# Fitting a nanobody to Listeria acyl carrier protein

A protein surface that mixes hydrophobic side chains with carboxylates poses a chemical problem: a binder must cover the nonpolar groups without stripping the charged ones of water and leaving them unpartnered. The mostly helical site on acyl carrier protein from Listeria, approached here with a nanobody (VHH), was such a surface.

Target sequence: MDNLKGQQVFLTLKEFIVDIIGEDVAEFIEIAPSSRFVQDLEMDSIQIVVFAEKVKKEYDMSTKFVGWISKKSMRKIMNMTVGDVVEFIVHKQ

Starting nanobody: QVQLQESGGGLVQPGGSLRLSCAASGSTSGISPMGWYRQDPGKGRELVALITTTWLKLYAGSVKGRFTISRDNAKNTVYLEMSSLKPEDTAVYYCNAVDIRKGGPYRQFWGQGTQVTVSS

Structure prediction before any mutation:
Amino acid sequence: MDNLKGQQVFLTLKEFIVDIIGEDVAEFIEIAPSSRFVQDLEMDSIQIVVFAEKVKKEYDMSTKFVGWISKKSMRKIMNMTVGDVVEFIVHKQ
Amino acid sequence: QVQLQESGGGLVQPGGSLRLSCAASGSTSGISPMGWYRQDPGKGRELVALITTTWLKLYAGSVKGRFTISRDNAKNTVYLEMSSLKPEDTAVYYCNAVDIRKGGPYRQFWGQGTQVTVSS
Repeated sequence: MDNLKGQQVFLTLKEFIVDIIGEDVAEFIEIAPSSRFVQDLEMDSIQIVVFAEKVKKEYDMSTKFVGWISKKSMRKIMNMTVGDVVEFIVHKQ
Repeated sequence: QVQLQESGGGLVQPGGSLRLSCAASGSTSGISPMGWYRQDPGKGRELVALITTTWLKLYAGSVKGRFTISRDNAKNTVYLEMSSLKPEDTAVYYCNAVDIRKGGPYRQFWGQGTQVTVSS
């Protein structure tokens, strides 16, 4: 039970991702903490912005989430995983 | 459906400024991200900037720090303030609006495009 909050956050983020990419696409790919938004989930810029807005709304992360992402290099953004966002949410809360 | 009316393009010298506007009308209740793409002749459209109804913003790296996107939700209108313009910013700029549907692909709407030319 050491990371129960992280498990709950992950399930919420997975639900957002399924909502965004569609259930039919979600059946053919794994959505896990290690999944990379761009390289594994193949999300484009619009889908990533929609995801960020869902996170912001759910966890009341006004400018903090966007500020955190804007500090990252292009290489780090291309490799960002669902788990990275889970850890950010848990650490900030 | 959704209609997008663009304005504000034109000819400007390097270092100059322009302000683009795009007003959305029609069935706009599902529209969230709006913004701007641009296109060079013979190439695909590239993202310039997007903004959501909650003012979450995304910029292309090539314009970050020089362009500012803003939004008036009551008017369903987005603005792009372009400063420190360079010849490589020359393009047709297209307004984009995105209809977000739960559990499926989003739908995009496009304006007719407005020419921005940065030249001495």

All structures and effects came from computational prediction and may not match real binding. Residues are numbered sequentially along each chain, not by an antibody scheme. Each step made replacements in the parent sequence, the best design up to that point.

In the starting model, binder S32 and T54 hydrogen-bonded to target E53. Binder L50, V98 and Q108 surrounded target I46, while binder L58 and I100 covered target V49 and V50, respectively.

## Step 1. S32G+G104D

The predicted interaction between the target and the S32G+G104D variant suffered, and no reliable pose emerged. Glycine removed the CDR1 hydroxyl that had bonded to target E53, while aspartate put a negative charge in CDR3 near target D19. Either could have been responsible, and neither was kept.

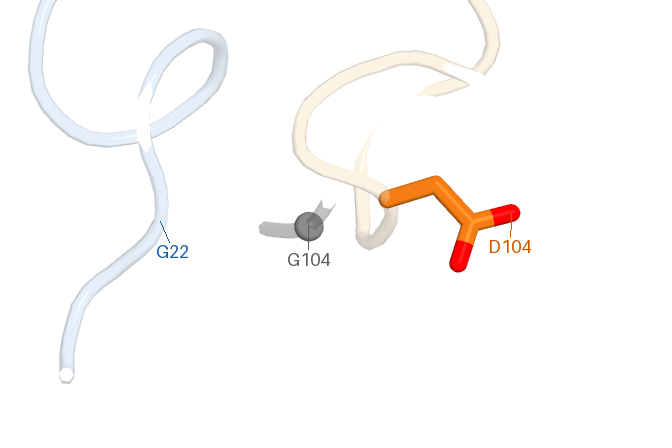
G104D near target G22, with the old residue gray, the new side chain orange and target residues blue. Here and below, any dashes link polar atoms that lie close in one sampled model; the text follows the consensus of the predictions, so the two can differ.

## Step 2. T52S+T54G

When T52S+T54G was applied, contact with the target was expected to strengthen. In CDR2, T52 had rested against target E53, and the smaller serine hydrogen-bonded to it. G54 used its backbone to bond with target E53 and K56. Elsewhere, binder L50 gained contact with target S45 and V49, and framework K64 bonded to the backbone of target S70. Trimming the loop may have let it settle closer. This variant became the parent sequence.

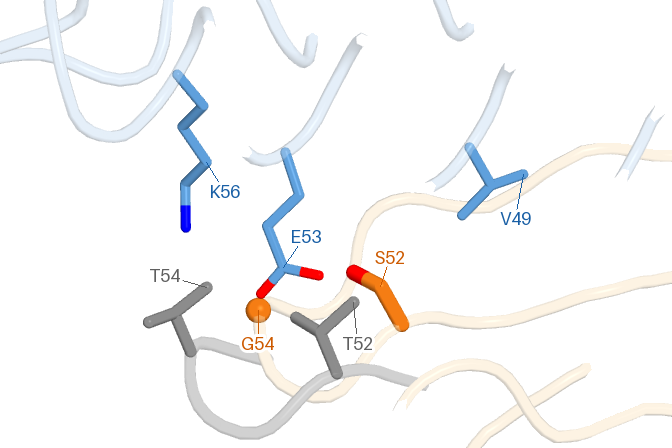
T52S+T54G beside target V49, E53 and K56.

## Step 3. S52G+L56R

With S52G+L56R swapped in, the nanobody ended up a much weaker binder in the prediction and could not be placed with confidence. The replacements removed the CDR2 hydroxyl bonded to target E53 and exchanged a leucine lying on target V49 and A52 for a long, charged side chain. That nonpolar patch probably suited arginine poorly, although the two effects were not separated.

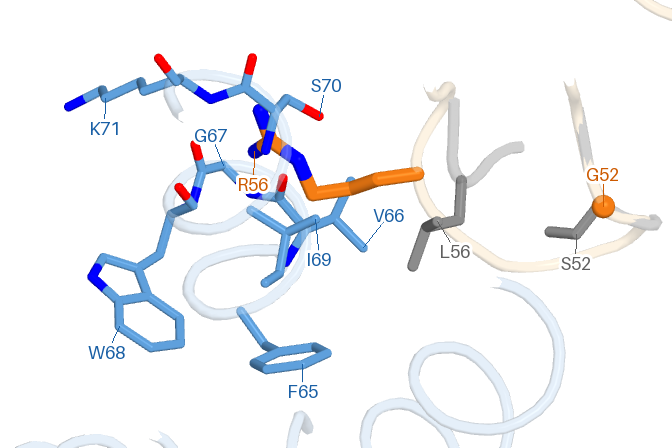
S52G+L56R laid onto the parent's pose, beside target residues F65 through K71.

## Step 4. P33S+Y106H

For P33S+Y106H, the predicted outcome was a large loss of affinity. In the parent sequence, CDR1 P33 had covered target V49 and V50. CDR3 Y106 had lain across target D44, I46 and Q47, hydrogen-bonding to the aspartate. Both new residues offered less nonpolar surface, a plausible cause, but the variant gave no dependable pose to inspect.

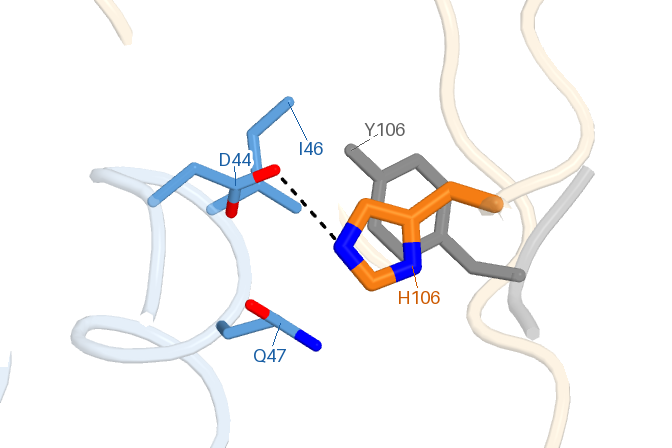
Y106H beside target D44, I46 and Q47.

## Step 5. S52Y+I100Y

When S52Y+I100Y was introduced, the modelled complex was far weaker and its geometry uncertain. Binder S52 had bonded to target E53, and CDR3 I100 had rested on target V50. Both positions already met the target, so there may have been no room for an aromatic ring at one or both.

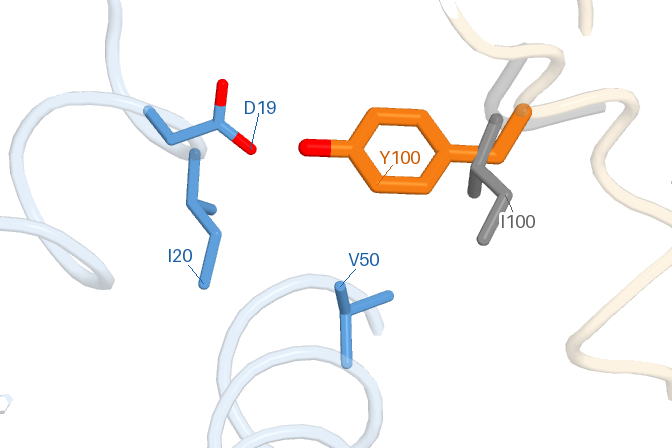
I100Y laid onto the parent's pose, near target D19, I20 and V50.

## Step 6. S32D+W55G

S32D+W55G appeared to improve predicted binding, and both replacements were carried forward. The contacts did not explain why. Binder D32 only grazed target V50 and E53, giving up the serine's hydrogen bond, and binder G54 also lost its bond to that glutamate. In CDR2, W55 had made no consistent contact, and glycine merely brushed target K56. Removing the bulky ring might have relaxed the loop.

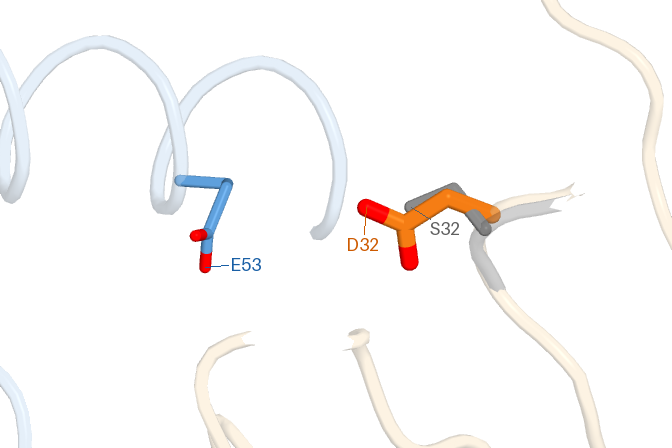
S32D beside target E53.

## Step 7. K57T+P105G

The computed interaction between the target and the K57T+P105G variant benefited greatly. Binder position 57 only skimmed target S70, before and after. In CDR3, however, P105 had lacked a stable contact, whereas G105 formed a main-chain hydrogen bond with the backbone of target I20. Glycine has the amide hydrogen and flexibility that proline lacks, which may have helped, though neither replacement was tested alone.

Binder G54 also regained its bond to target E53, while binder D32 came close to that like charge. The pair entered the parent sequence.

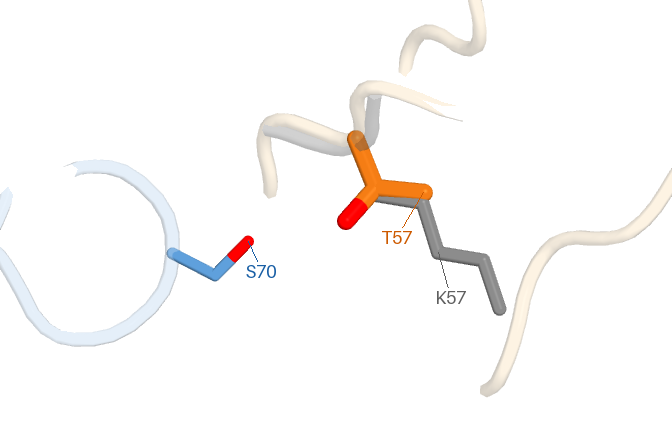
K57T beside target S70.

## Step 8. D32E+Y106T

Applying D32E+Y106T was predicted to weaken contact with the target sharply. Binder E32 pressed against target E53, keeping two negative charges together. T106 made a backbone bond with target I20 but gave up the tyrosine's contacts with target D44, I46 and Q47. Binder L58 also left target M74, and framework K64 lost its bonds to the target backbone. Repulsion and lost packing could both have contributed.

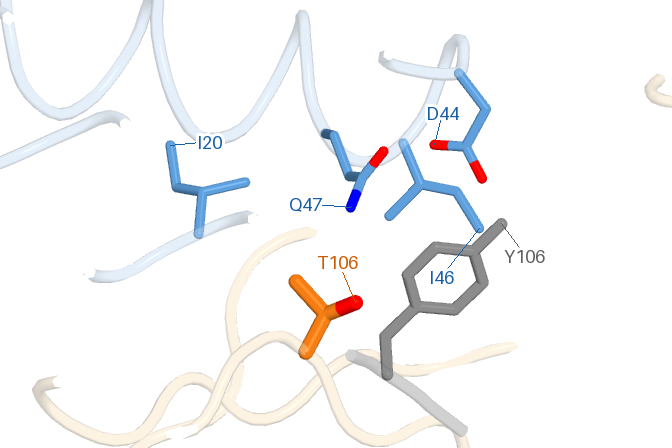
Y106T among target I20, D44, I46 and Q47.

## Step 9. D32S+Y106R

Swapping in D32S+Y106R left a much weaker predicted binder. Serine removed the like charge beside target E53, and arginine formed a salt bridge with target D44. Yet the tyrosine's packing disappeared, as did the bond from binder G105 to target I20 and the contact of binder Q108 with target I46. The better charge pairing apparently did not make up for the other changes.

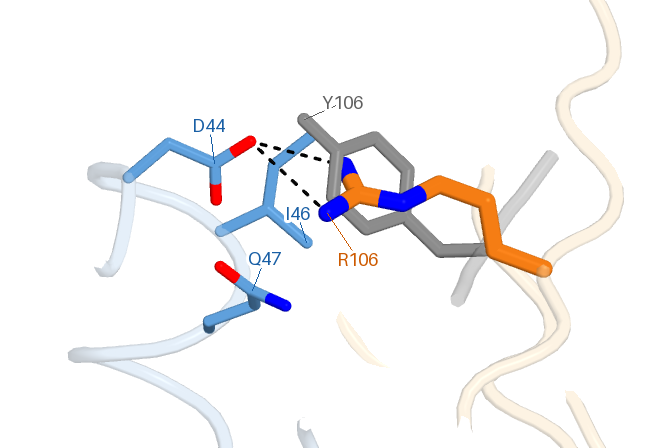
Y106R beside target D44, I46 and Q47.

## Step 10. L58I+Y59L

The prediction for L58I+Y59L was a loss of affinity. CDR2 L58 had spanned target S45, V49 and M74, whereas isoleucine reached only the last two. Binder position 59 stayed at the fringe of target M74. Branching nearer the backbone may have spoiled the fit at position 58, although removing the neighbouring tyrosine could also have mattered.

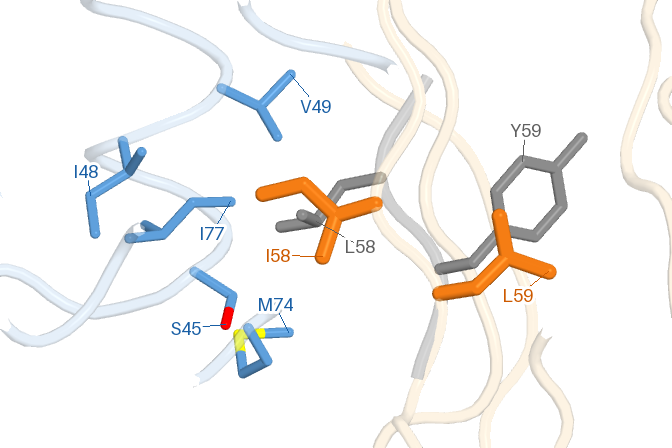
L58I+Y59L near target S45, I48, V49, M74 and I77.

## Step 11. L56V

When L56V was introduced, the modelled complex was tighter. The CDR2 leucine had touched target A52, E53, K56 and V66, and valine retained only A52. Its binder neighbours, however, gained hydrogen bonds: T53 to target E53, and T57 to target S70. This single replacement earned the credit, perhaps because a shorter side chain let the surrounding loop seat better. It was retained in the parent sequence.

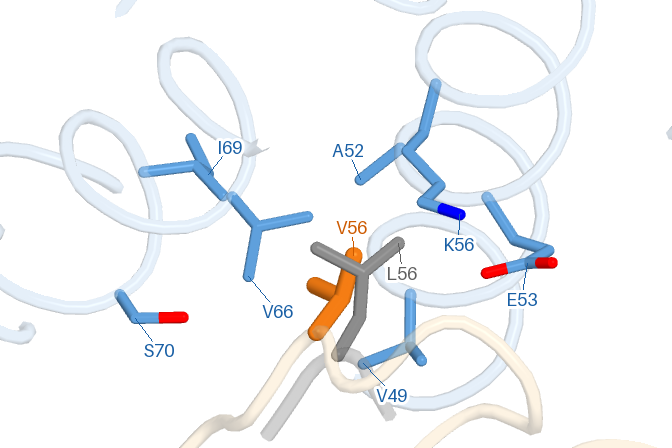
L56V among target residues including A52, E53, K56, V66 and S70.

## Step 12. P33I+Y106R

P33I+Y106R appeared to impair computed binding severely. In CDR1, isoleucine added target V50 to the proline's contact with target V49. Binder R106 paired with target D44 and lay on I46, but no longer covered Q47. The bonds from binder T53 to target E53 and from binder G105 to target I20 were lost, suggesting that the new side chains disturbed the fit of the loops.

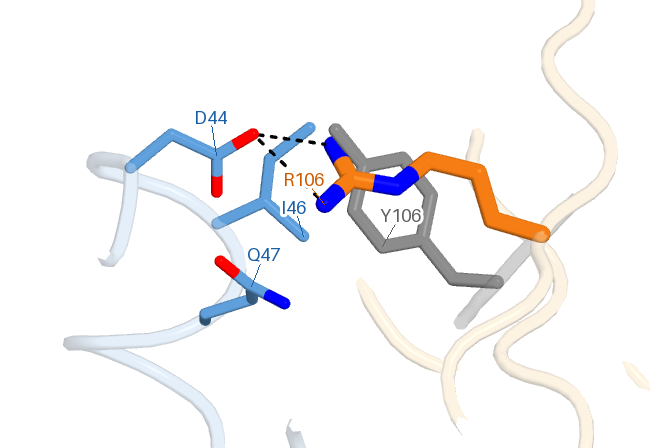
Y106R with target D44, I46 and Q47.

## Step 13. L50F+G55V

The predicted interaction between the target and the L50F+G55V variant suffered badly, leaving no trustworthy pose. CDR2 L50 had fitted against target S45, I46 and V49, where phenylalanine may have been too large. Binder G55 had lightly touched target E53 and V66, and valine could have crowded or stiffened that turn.

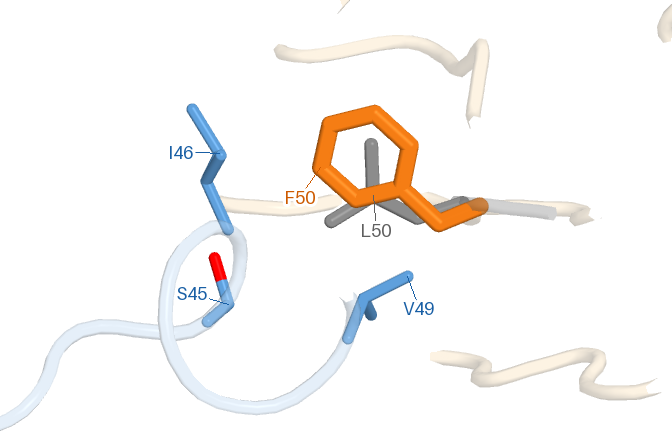
L50F against target S45, I46 and V49.

## Step 14. T53R+D99I

With T53R+D99I applied, binding was expected to persist essentially unchanged. In CDR2, arginine lost the threonine's hydrogen bond to target E53 and made only glancing contact, despite its opposite charge. CDR3 position 99 had no lasting contact with either side chain. The T53 bond therefore seemed dispensable, and the parent sequence stayed as it was.

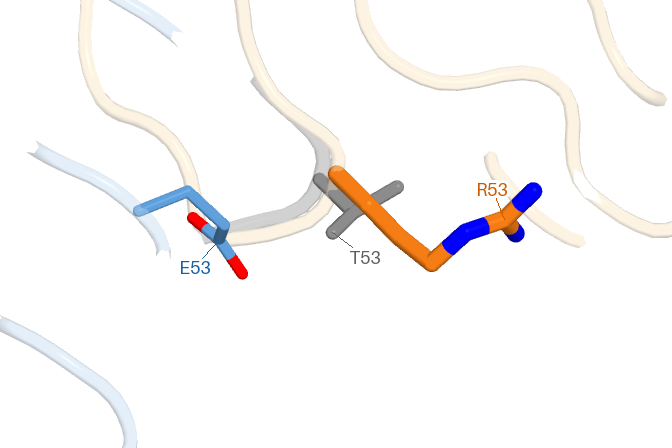
T53R beside target E53.

## Step 15. Y106W

With Y106W swapped in, the design ended up a weaker predicted binder. Tryptophan spread over target I20, I46, Q47 and V50 but lost the tyrosine's hydrogen bond to target D44. Binder T53 and G105 also lost their bonds to the target. This isolated comparison favored tyrosine, probably because it combined packing with a well-placed hydroxyl in a smaller space.

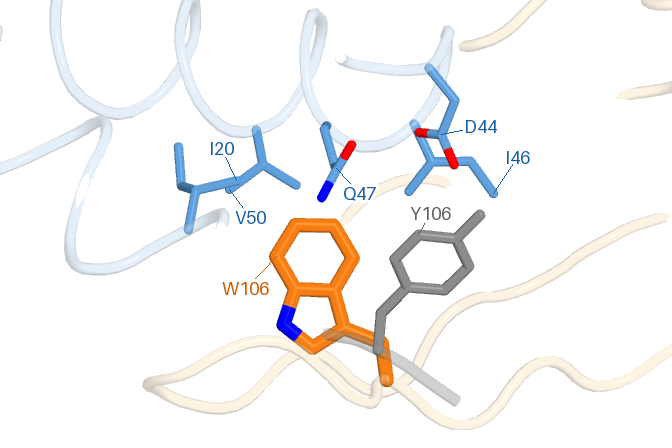
Y106W among target I20, D44, I46, Q47 and V50.

## Step 16. I100P+Y106R

For I100P+Y106R, the predicted outcome was no appreciable change in affinity, and the pair was not kept. Proline preserved the CDR3 contact with target V50, while arginine formed a salt bridge to target D44 and touched I46. Binder V56 gained target V66 and I69, but binder G105 lost its bond to target I20.

Unlike steps 9 and 12, this step showed that losing both the tyrosine and the G105 bond could be tolerated. Either proline compensated, or the accompanying CDR1 replacements had caused much of the earlier damage.

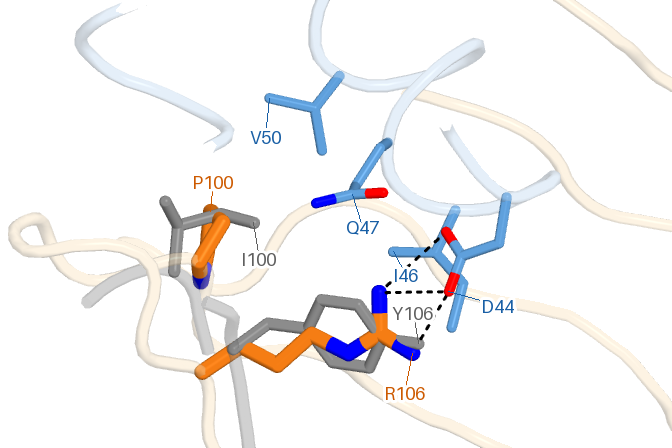
I100P+Y106R beside target D44, I46, Q47 and V50.

## Step 17. D32H+G104S

When D32H+G104S was introduced, the computed complex was far weaker. Binder H32 lay against target E53 without the aspartate's like charge. Binder S104, however, lost the glycine's light contact with target D19 through G22, and neighbouring G105 lost its bond to target I20. The CDR3 turn may have needed glycine, though histidine could have carried its own cost.

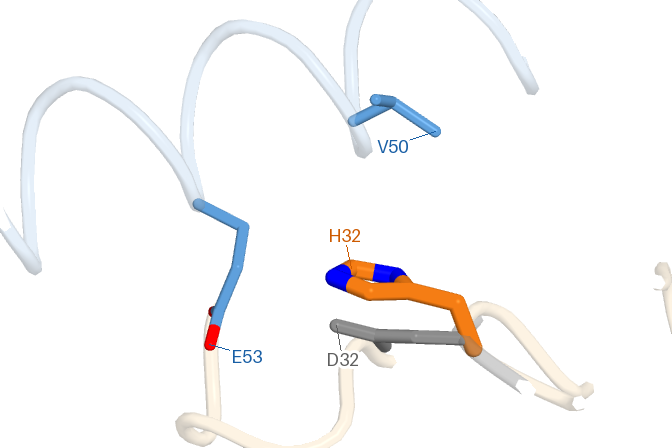
D32H near target V50 and E53.

## Step 18. T53R+I100L

T53R+I100L appeared to have essentially no effect on predicted binding and was not adopted. Binder R53 again only brushed target E53, where threonine had made a hydrogen bond. Leucine covered target V50 as isoleucine and proline had, suggesting that binder position 100 accepted several aliphatic shapes.

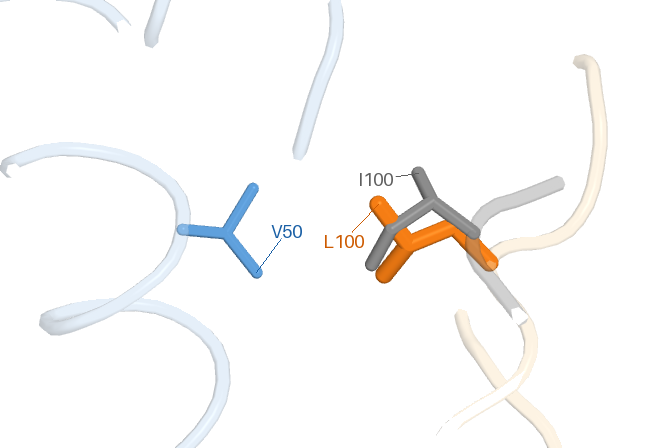
I100L against target V50.

## Step 19. K102R+G104L

The modelled interaction between the target and the K102R+G104L variant suffered. In CDR3, K102 had made no regular contact, and arginine gained a salt bridge with target D19. Leucine, though, lost the glycine's light contact with target D19 through G22, and the hydrogen bonds from binder T53 and G105 disappeared. As in step 17, a side chain at position 104 may have distorted the turn.

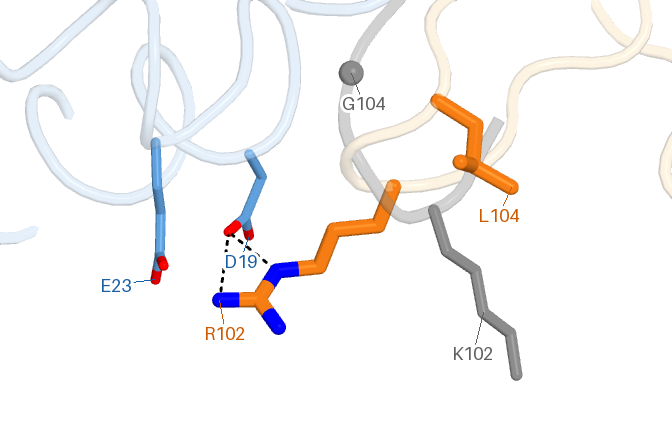
K102R+G104L near target D19 and E23, with the parent laid onto the variant's pose.

## What this target wants from a binder

The best design was the parent sequence established in step 11, carrying S32D+T52S+T54G+W55G+L56V+K57T+P105G. It was predicted to bind far better than the starting nanobody, with a confidently modelled interface.

Final sequence: QVQLQESGGGLVQPGGSLRLSCAASGSTSGIDPMGWYRQDPGKGRELVALISTGGVTLYAGSVKGRFTISRDNAKNTVYLEMSSLKPEDTAVYYCNAVDIRKGGGYRQFWGQGTQVTVSS

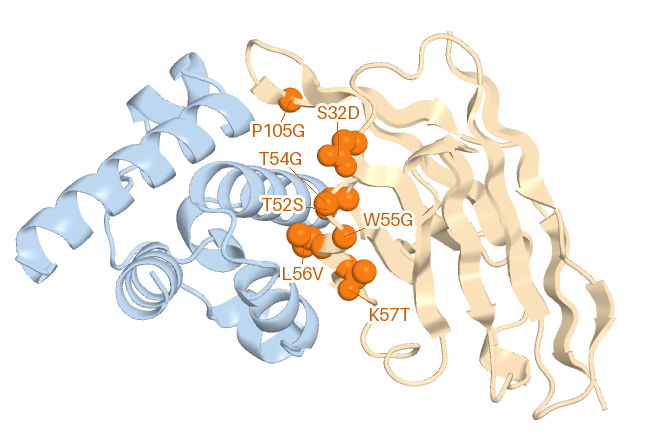
The final complex, with the target pale blue, the binder pale orange and side chains that differ from the start as orange spheres.

The predictions favored moderately sized nonpolar side chains over target I46, V49 and V50, supplied by binder P33, L50, L58, V98 and I100. Beside them, binder Y106 combined packing with a hydrogen bond to target D44. Nothing tried there improved on tyrosine, and arginine was tolerated only alongside I100P.

Around target E53, the predictions favored a compact CDR2, with S52 and the G54 backbone supplying hydrogen bonds, glycine at 55 and valine at 56. Binder T57 and K64 added polar contacts along target S70 through K72. In CDR3, the preferred design had glycines at 104 and 105, letting its backbone meet that of target I20.

The predictions argued against aromatic bulk at binder positions 50, 52 and 100, charge at 56 and side chains at 104, although each of these warnings came from paired replacements. No variant with a new salt bridge surpassed its parent sequence. The predicted gains came with smaller side chains in the loops and new hydrogen bonds around a preserved hydrophobic centre.